A nanobody against Sporolactobacillus acetolactate synthase

The starting design was a 126-residue nanobody that lay against the strands and loops of its target, a sequence from Sporolactobacillus acetolactate synthase. Every structure and binding outcome here was computed, and none was measured.

Target: MLRTIVATVSSGSNVLIRMTALMAKSAIRIESLHMQRSNTQENISRISMLVDVENERQTARYVNQLDRLVDVISVADMT

Starting nanobody: QVQLVESGGGLVQAGGSLRLSCAASGNISGNYLMGWYRQTPGSQRELVATIIMSPDYDAGNTNYVDSVKGRFTISGDNAKNTVYLQMSSLKPEDTAVYYCNLFRDDIARNRIYNYWGQGTQVTVSS

Predicted structure:
């Protein structure tokens, strides 16, 4: 099933490495990823991911793991 | 509601040091970004340094504008919701009003927290 996960993060490439590593450990398939730097808040980026998951529990677990990463300010399932 | 109180500004000679403090009152759920910005008259406010604050772990990653790298150090005390800017090797071009900022984009709640302090003047004489 396809789910849209949105995150606001500080800094860029390090957080992407951690997010994709957690995704791989959770066996979540990424369909697309878009990252855009904020025009209004320095060193802030918004990351949107379209992921293919087996169920909503898998999505919720991944979101909870992301929310505990040091560079992630907030994250939610926005489907 | 969150209030930010800056302190530690003042007048110092070039090559000197100052330590700025910013204490946040109130409670922010989850991680949040704190930082320092500076502004001179007639210019836009510019980033100086940021740090991620967290109720769950020690202070997170820091970022600096290139012009202050190696001279300024940002640090945080998560238990006190307080950020510090240690400013060393100060130059006249560091003269500005320094503002503390607290930012969180709470996506789940569709809510942006973006608070600014009143500013503290830093003046570096040659």
């Amino acid at each position: 099933m396809l789910r849209t996960i949105v995150a606001t993060v500080s800094s860029g490439s390090n957080v992407l490495i951690r997010m994709t590593a957690l995704m791989a450990k959770s066996a979540i398939r990424i369909e697309s990823l878009h990252m855009q730097r904020s025009n209004t808040q320095e060193n802030i980026s918004r990351i949107s991911m379209l992921v293919d998951v087996e169920n909503e529990r898998q999505t919720a677990r991944y979101v909870n793991q992301l929310d505990r990463l040091v560079d992630v300010i907030s994250v939610a399932d926005m489907t | 509601q969150v209030q930010l109180v800056e302190s530690g500004g003042g007048l110092v000679q070039a090559g000197g040091s100052l330590r700025l403090s910013c204490a946040a009152s109130g409670n922010i759920s989850g991680n949040y970004l704190m930082g320092w910005y500076r502004q001179t008259p007639g210019s836009q406010r510019e980033l100086v340094a940021t740090i991620i604050m967290s109720p769950d772990y020690d202070a997170g990653n820091t970022n600096y504008v290139d012009s202050v790298k190696g001279r300024f150090t940002i640090s945080g005390d998560n238990a006190k919701n307080t950020v510090y800017l240690q400013m060393s090797s100060l130059k006249p071009e560091d003269t500005a009003v320094y503002y503390c900022n607290l930012f969180r984009d709470d996506i789940a709640r569709n809510r942006i927290y973006n608070y600014w302090g009143q500013g503290t003047q830093v003046t570096v004489s040659s």

Numbering runs sequentially along each chain, without an antibody scheme. In the binder's CDR3, D105 hydrogen-bonded to target T8 and formed a salt bridge with R46, while I107 lay across V6, A7, T8, S74, A76 and M78. Both made backbone hydrogen bonds to S74. Binder F103 rested against target Q41 and I44, and CDR1 contributed L33 against I44 and N31 bonded to the backbone of L69 and V72. CDR2 reached the target loop around V70 and D71, and the framework touched E42, N43 and D71.

The first variant carried I107Y, which on this prediction would weaken binding. Isoleucine had fitted closely against the target's strands, and with tyrosine the complex could not be placed reliably. The ring may have been too bulky for that surface.

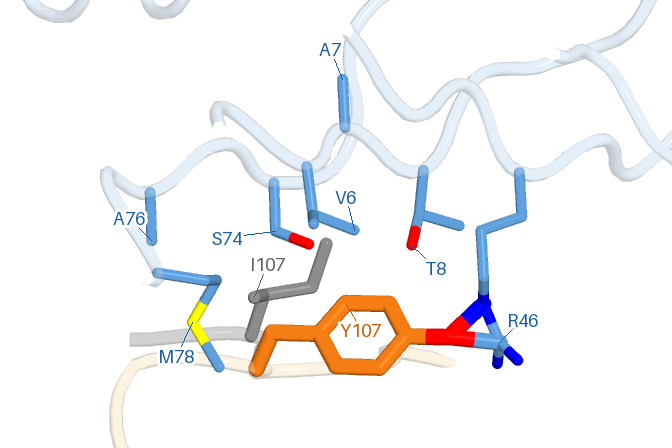
Close-up of I107Y near target V6, T8, S74, A76 and M78, with the old side chain gray, the new one orange and target residues blue. The close-ups each come from a single predicted structure, whose polar contacts are dashed; a bond that most other predictions lack is treated as absent in the text.

The I107M variant was a weaker predicted binder than the parent sequence. Methionine kept the hydrophobic character but gave no dependable model, so the site perhaps preferred a compact, branched side chain to a long, flexible one.

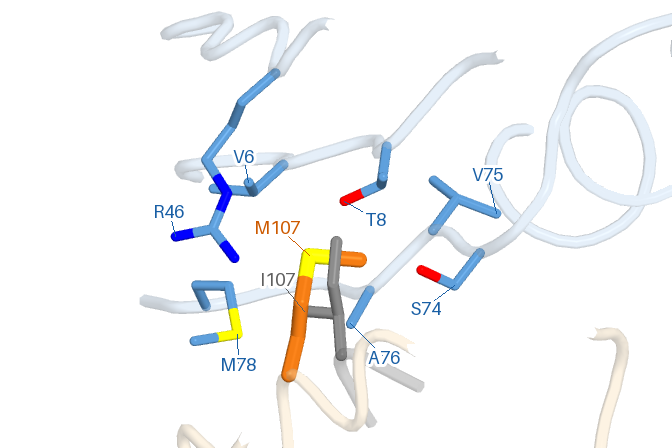
Close-up of I107M beside target V6, T8, S74, V75 and A76.

Next came D106G in CDR3, and modelled binding was diminished. The aspartate had only grazed target S74, so lost contacts hardly explained why the binding mode became uncertain. Glycine may have loosened the backbone between D105 and I107.

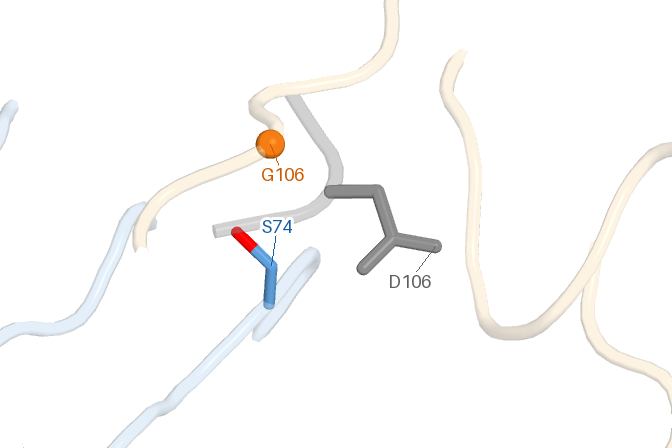
Close-up of D106G beside target S74.

With Y57I, F103I and R104G together, predicted affinity was lower than that of the parent sequence. Y57 had engaged target V70, F103 had covered Q41 and I44, and R104 had bonded to the backbone of I73. No convincing complex remained, and the loss could not be assigned to any one change.

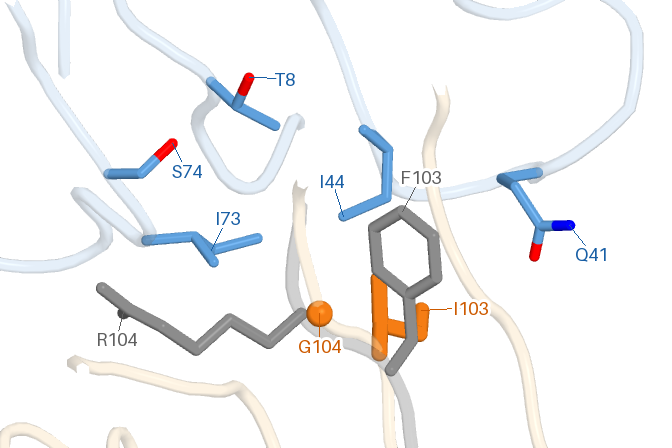
Close-up of F103I and R104G near target Q41, I44 and I73.

With D56R in CDR2, the binder was predicted to outbind the parent sequence by a wide margin. The aspartate had made no stable contact, whereas arginine formed a salt bridge with D67 on a target helix. Its greater reach and opposite charge probably both helped. Binder T50 also gained a hydrogen bond to target N43, while Y57 lost its bond to V70. This variant became the parent sequence.

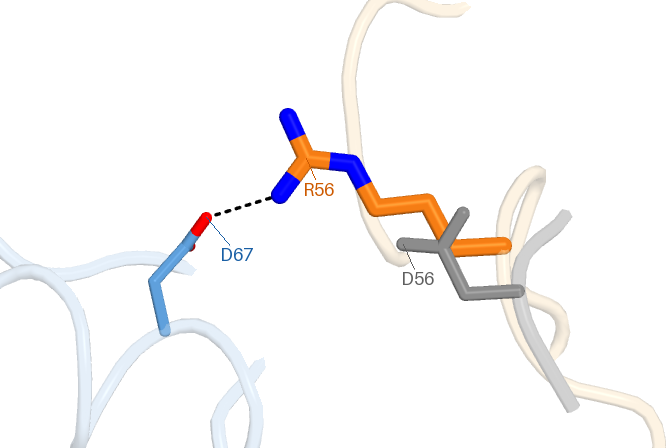
Close-up of D56R beside target D67.

With Y57K, D105W and I107A, the binder was expected to bind much less tightly. These removed the ring lying against target R68, the carboxylate paired with T8 and R46, and most of the side chain covering V6 and A76. The model no longer settled on an interface, and any of the three could have been responsible.

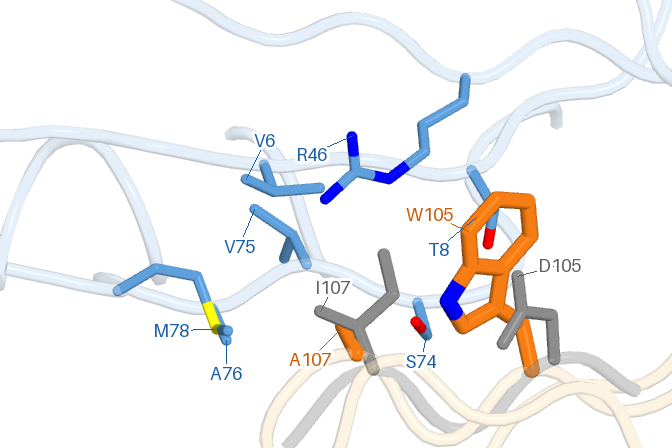
Close-up of I107A and D105W near target V6, T8, R46 and S74.

Combining I52S, S54N and I107L would, on this prediction, strengthen binding. Serine 52 traded isoleucine's packing against target S10 and V70 for a hydrogen bond to D71, and asparagine 54 reached the backbone of L69, where serine had held nothing steadily. Leucine 107 kept the backbone bond to S74 and lay against V6, A7, S74 and V75. Elsewhere, binder N31 gained a bond to the D67 backbone and R104 lost its bond to I73. Small polar groups plausibly suited the target loop's exposed backbone, but no change was isolated. All three were carried forward.

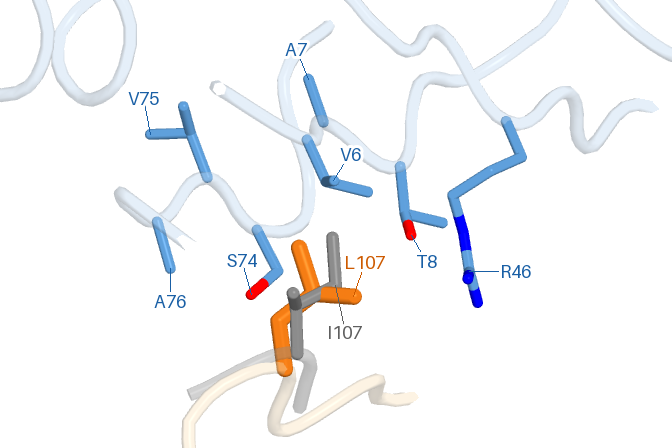
Close-up of I107L beside target V6, A7, S74 and V75.

The N31F variant, altered in CDR1, was a far weaker predicted binder. Asparagine had hydrogen-bonded to the backbone of target D67 and V72 while touching I73. A phenyl ring cannot make those bonds and needs more room, which probably explained why no trustworthy complex emerged.

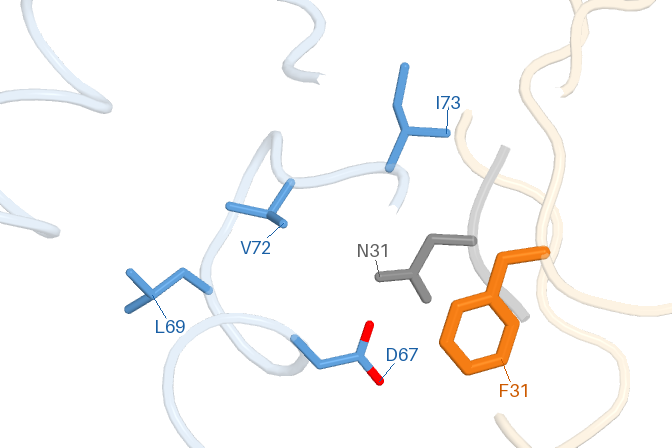
Close-up of N31F among target D67, L69, V72 and I73.

M53R was examined in CDR2, and it enhanced computed binding. Neither methionine nor arginine made a lasting contact with the target, so any effect was presumably indirect. Binder L33 gained contact with target I73, N54 bonded to the D67 backbone, and N61 switched from D71 to S10, although some contacts with Q41 and N43 were lost. This variant became the parent sequence.

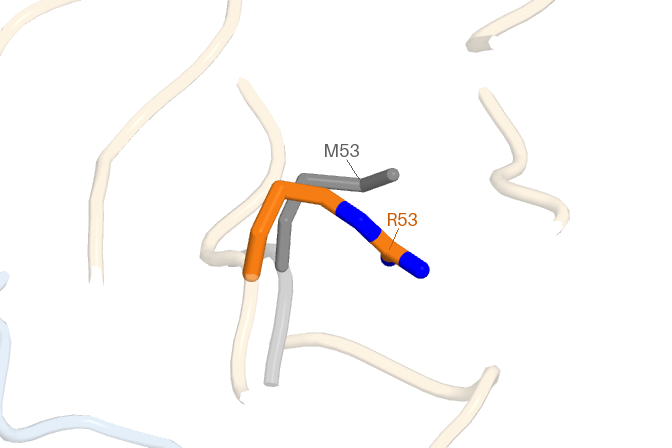
Close-up of M53R, with no target residue near enough to be drawn.

For L33I in CDR1, predicted affinity was much lower than that of the parent sequence. Both isomers touched target I44 and I73, and only modest rearrangements appeared around binder N61 and L107. The contacts did not explain a loss this large, though branching closer to the backbone may have fitted poorly.

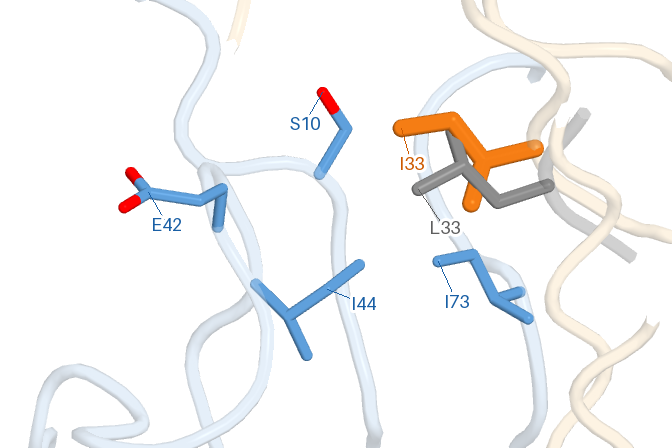
Close-up of L33I beside target I44 and I73.

With R56W in place, the binder was predicted roughly to match the parent sequence. Arginine had bonded to both the side chain and backbone of target D67, but also lay against the like-charged R68. Tryptophan kept only the packing with R68, and binder N54 and Y57 lost their bonds to the helix backbone. A broad ring against R68, without the charge repulsion, may have offset those losses. The parent sequence kept its arginine.

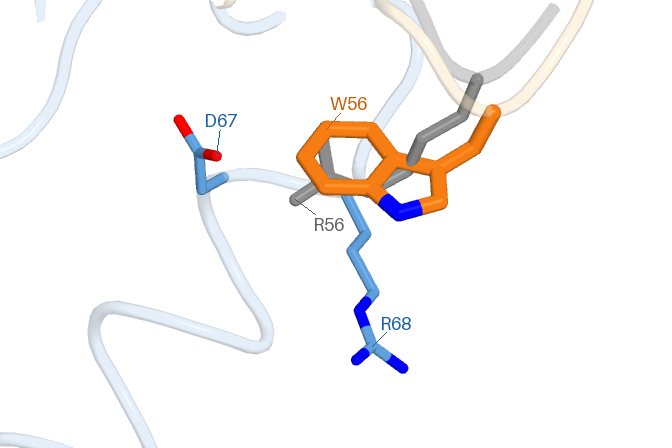
Close-up of R56W beside target D67 and R68.

With R56N, F103Y and L107N, the binder was modelled as binding far less tightly. Asparagine 56 lost hold of the target helix, and tyrosine 103 kept Q41 and I44 but not T8 or I73. Asparagine 107 made new hydrogen bonds to T8 and S74 while giving up V6, V75 and A76. The new bonds apparently did not repay the combined losses, whose individual costs were unknown.

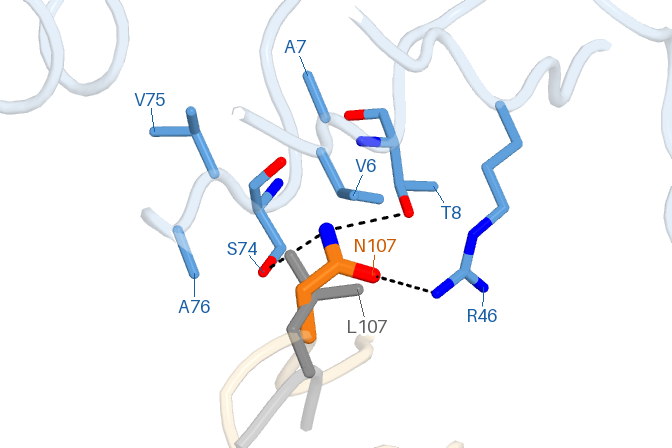
Close-up of L107N near target V6, T8, S74, V75 and A76.

N31S, L33H and F103W together would, on this prediction, make binding much weaker. Serine 31 still touched target I73 but lost the bonds to D67 and V72. Histidine 33 gained a bond to the E42 backbone, yet both it and tryptophan 103 lost contact with I73. Poorer cover of that hydrophobic residue and the missing bonds at 31 were both plausible causes.

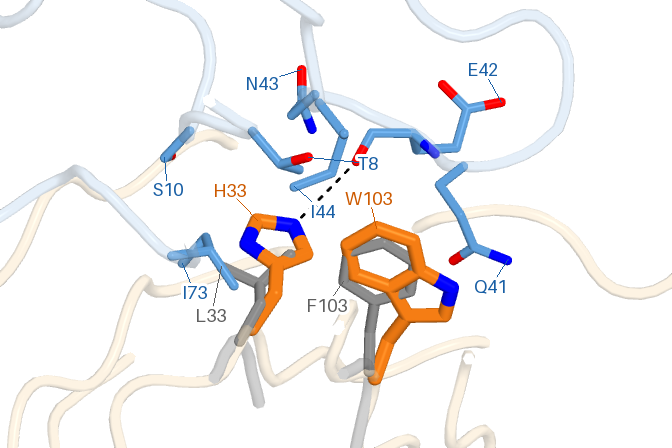
Close-up of F103W and L33H near target T8, Q41, E42, I44 and I73.

The Y57F variant was a weaker predicted binder than the parent sequence. Tyrosine had hydrogen-bonded to the backbone of target R68, whereas phenylalanine only brushed that residue. Since the two differ by a single hydroxyl, that group probably helped to hold CDR2 against the helix.

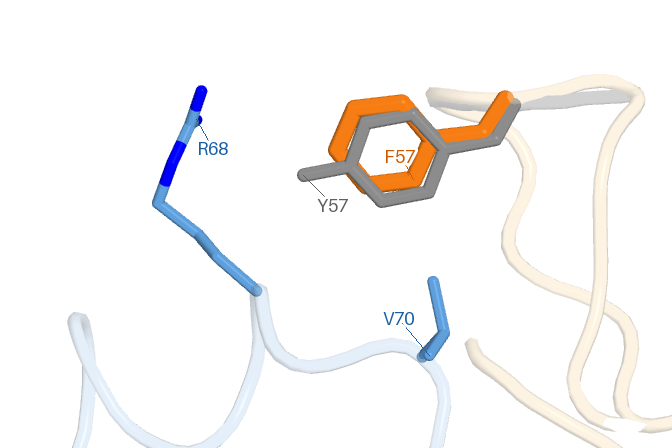
Close-up of Y57F near target R68 and V70.

R56D restored the starting residue, and modelled binding was greatly diminished. Aspartate made none of arginine's contacts with target D67 and R68, and binder S52 and N54 lost their bonds to the target backbone too. Given that tryptophan had been tolerated, the position seemed to need a side chain large enough to reach the helix, and a short acid near D67 was a poor fit.

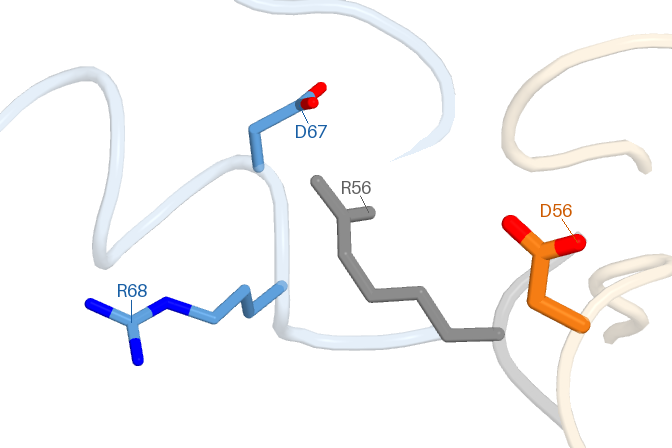
Close-up of R56D near target D67 and R68.

For Y32I, R56W and I112Q together, predicted affinity was lower than that of the parent sequence. Position 32 only skimmed target I73 before and after, and position 112 exchanged a glancing contact with Q41 for others with T40 and R46. Tryptophan 56 again lay against R68 without bonding to D67. Because R56W alone had been about neutral, the cost probably involved Y32I or I112Q, though their slight contacts did not show how.

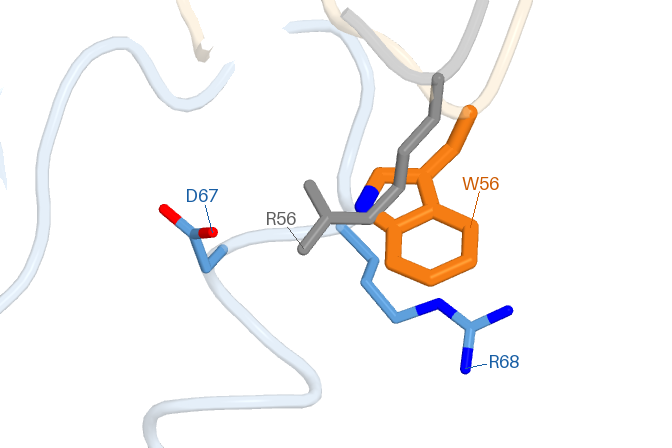
Close-up of R56W beside target D67 and R68.

The best design overall carried I52S, M53R, S54N, D56R and I107L. It was predicted to bind far better than the starting nanobody, with a confidently modelled interface.

Final nanobody: QVQLVESGGGLVQAGGSLRLSCAASGNISGNYLMGWYRQTPGSQRELVATISRNPRYDAGNTNYVDSVKGRFTISGDNAKNTVYLQMSSLKPEDTAVYYCNLFRDDLARNRIYNYWGQGTQVTVSS

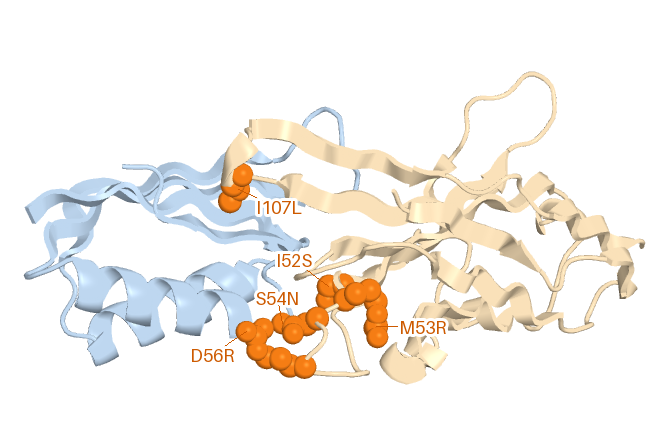
The whole final complex, with the target pale blue, the binder pale orange and the side chains that differ from the start as orange spheres.

Taken together, the predictions favored a binder that held both the target's strands and its helix at D67 and R68. On the strands, they favored a branched aliphatic residue at binder 107, leucine or isoleucine, over V6 and A76. The best design also kept D105 against target T8 and R46, and L33 and F103 over I44 and I73, although D105 and F103 were only ever changed alongside other residues. Toward the helix, the predictions favored asparagine at 31, tyrosine with its hydroxyl at 57, and a large residue at 56, either arginine pairing with D67 or tryptophan lying against R68. Arginine at 53 was favored despite making no steady contact, and small polar residues at 52 and 54 as part of a set. The substitutions to avoid, on these models, were phenylalanine at 31 or 57, isoleucine at 33, aspartate at 56, glycine at 106, and tyrosine or methionine at 107.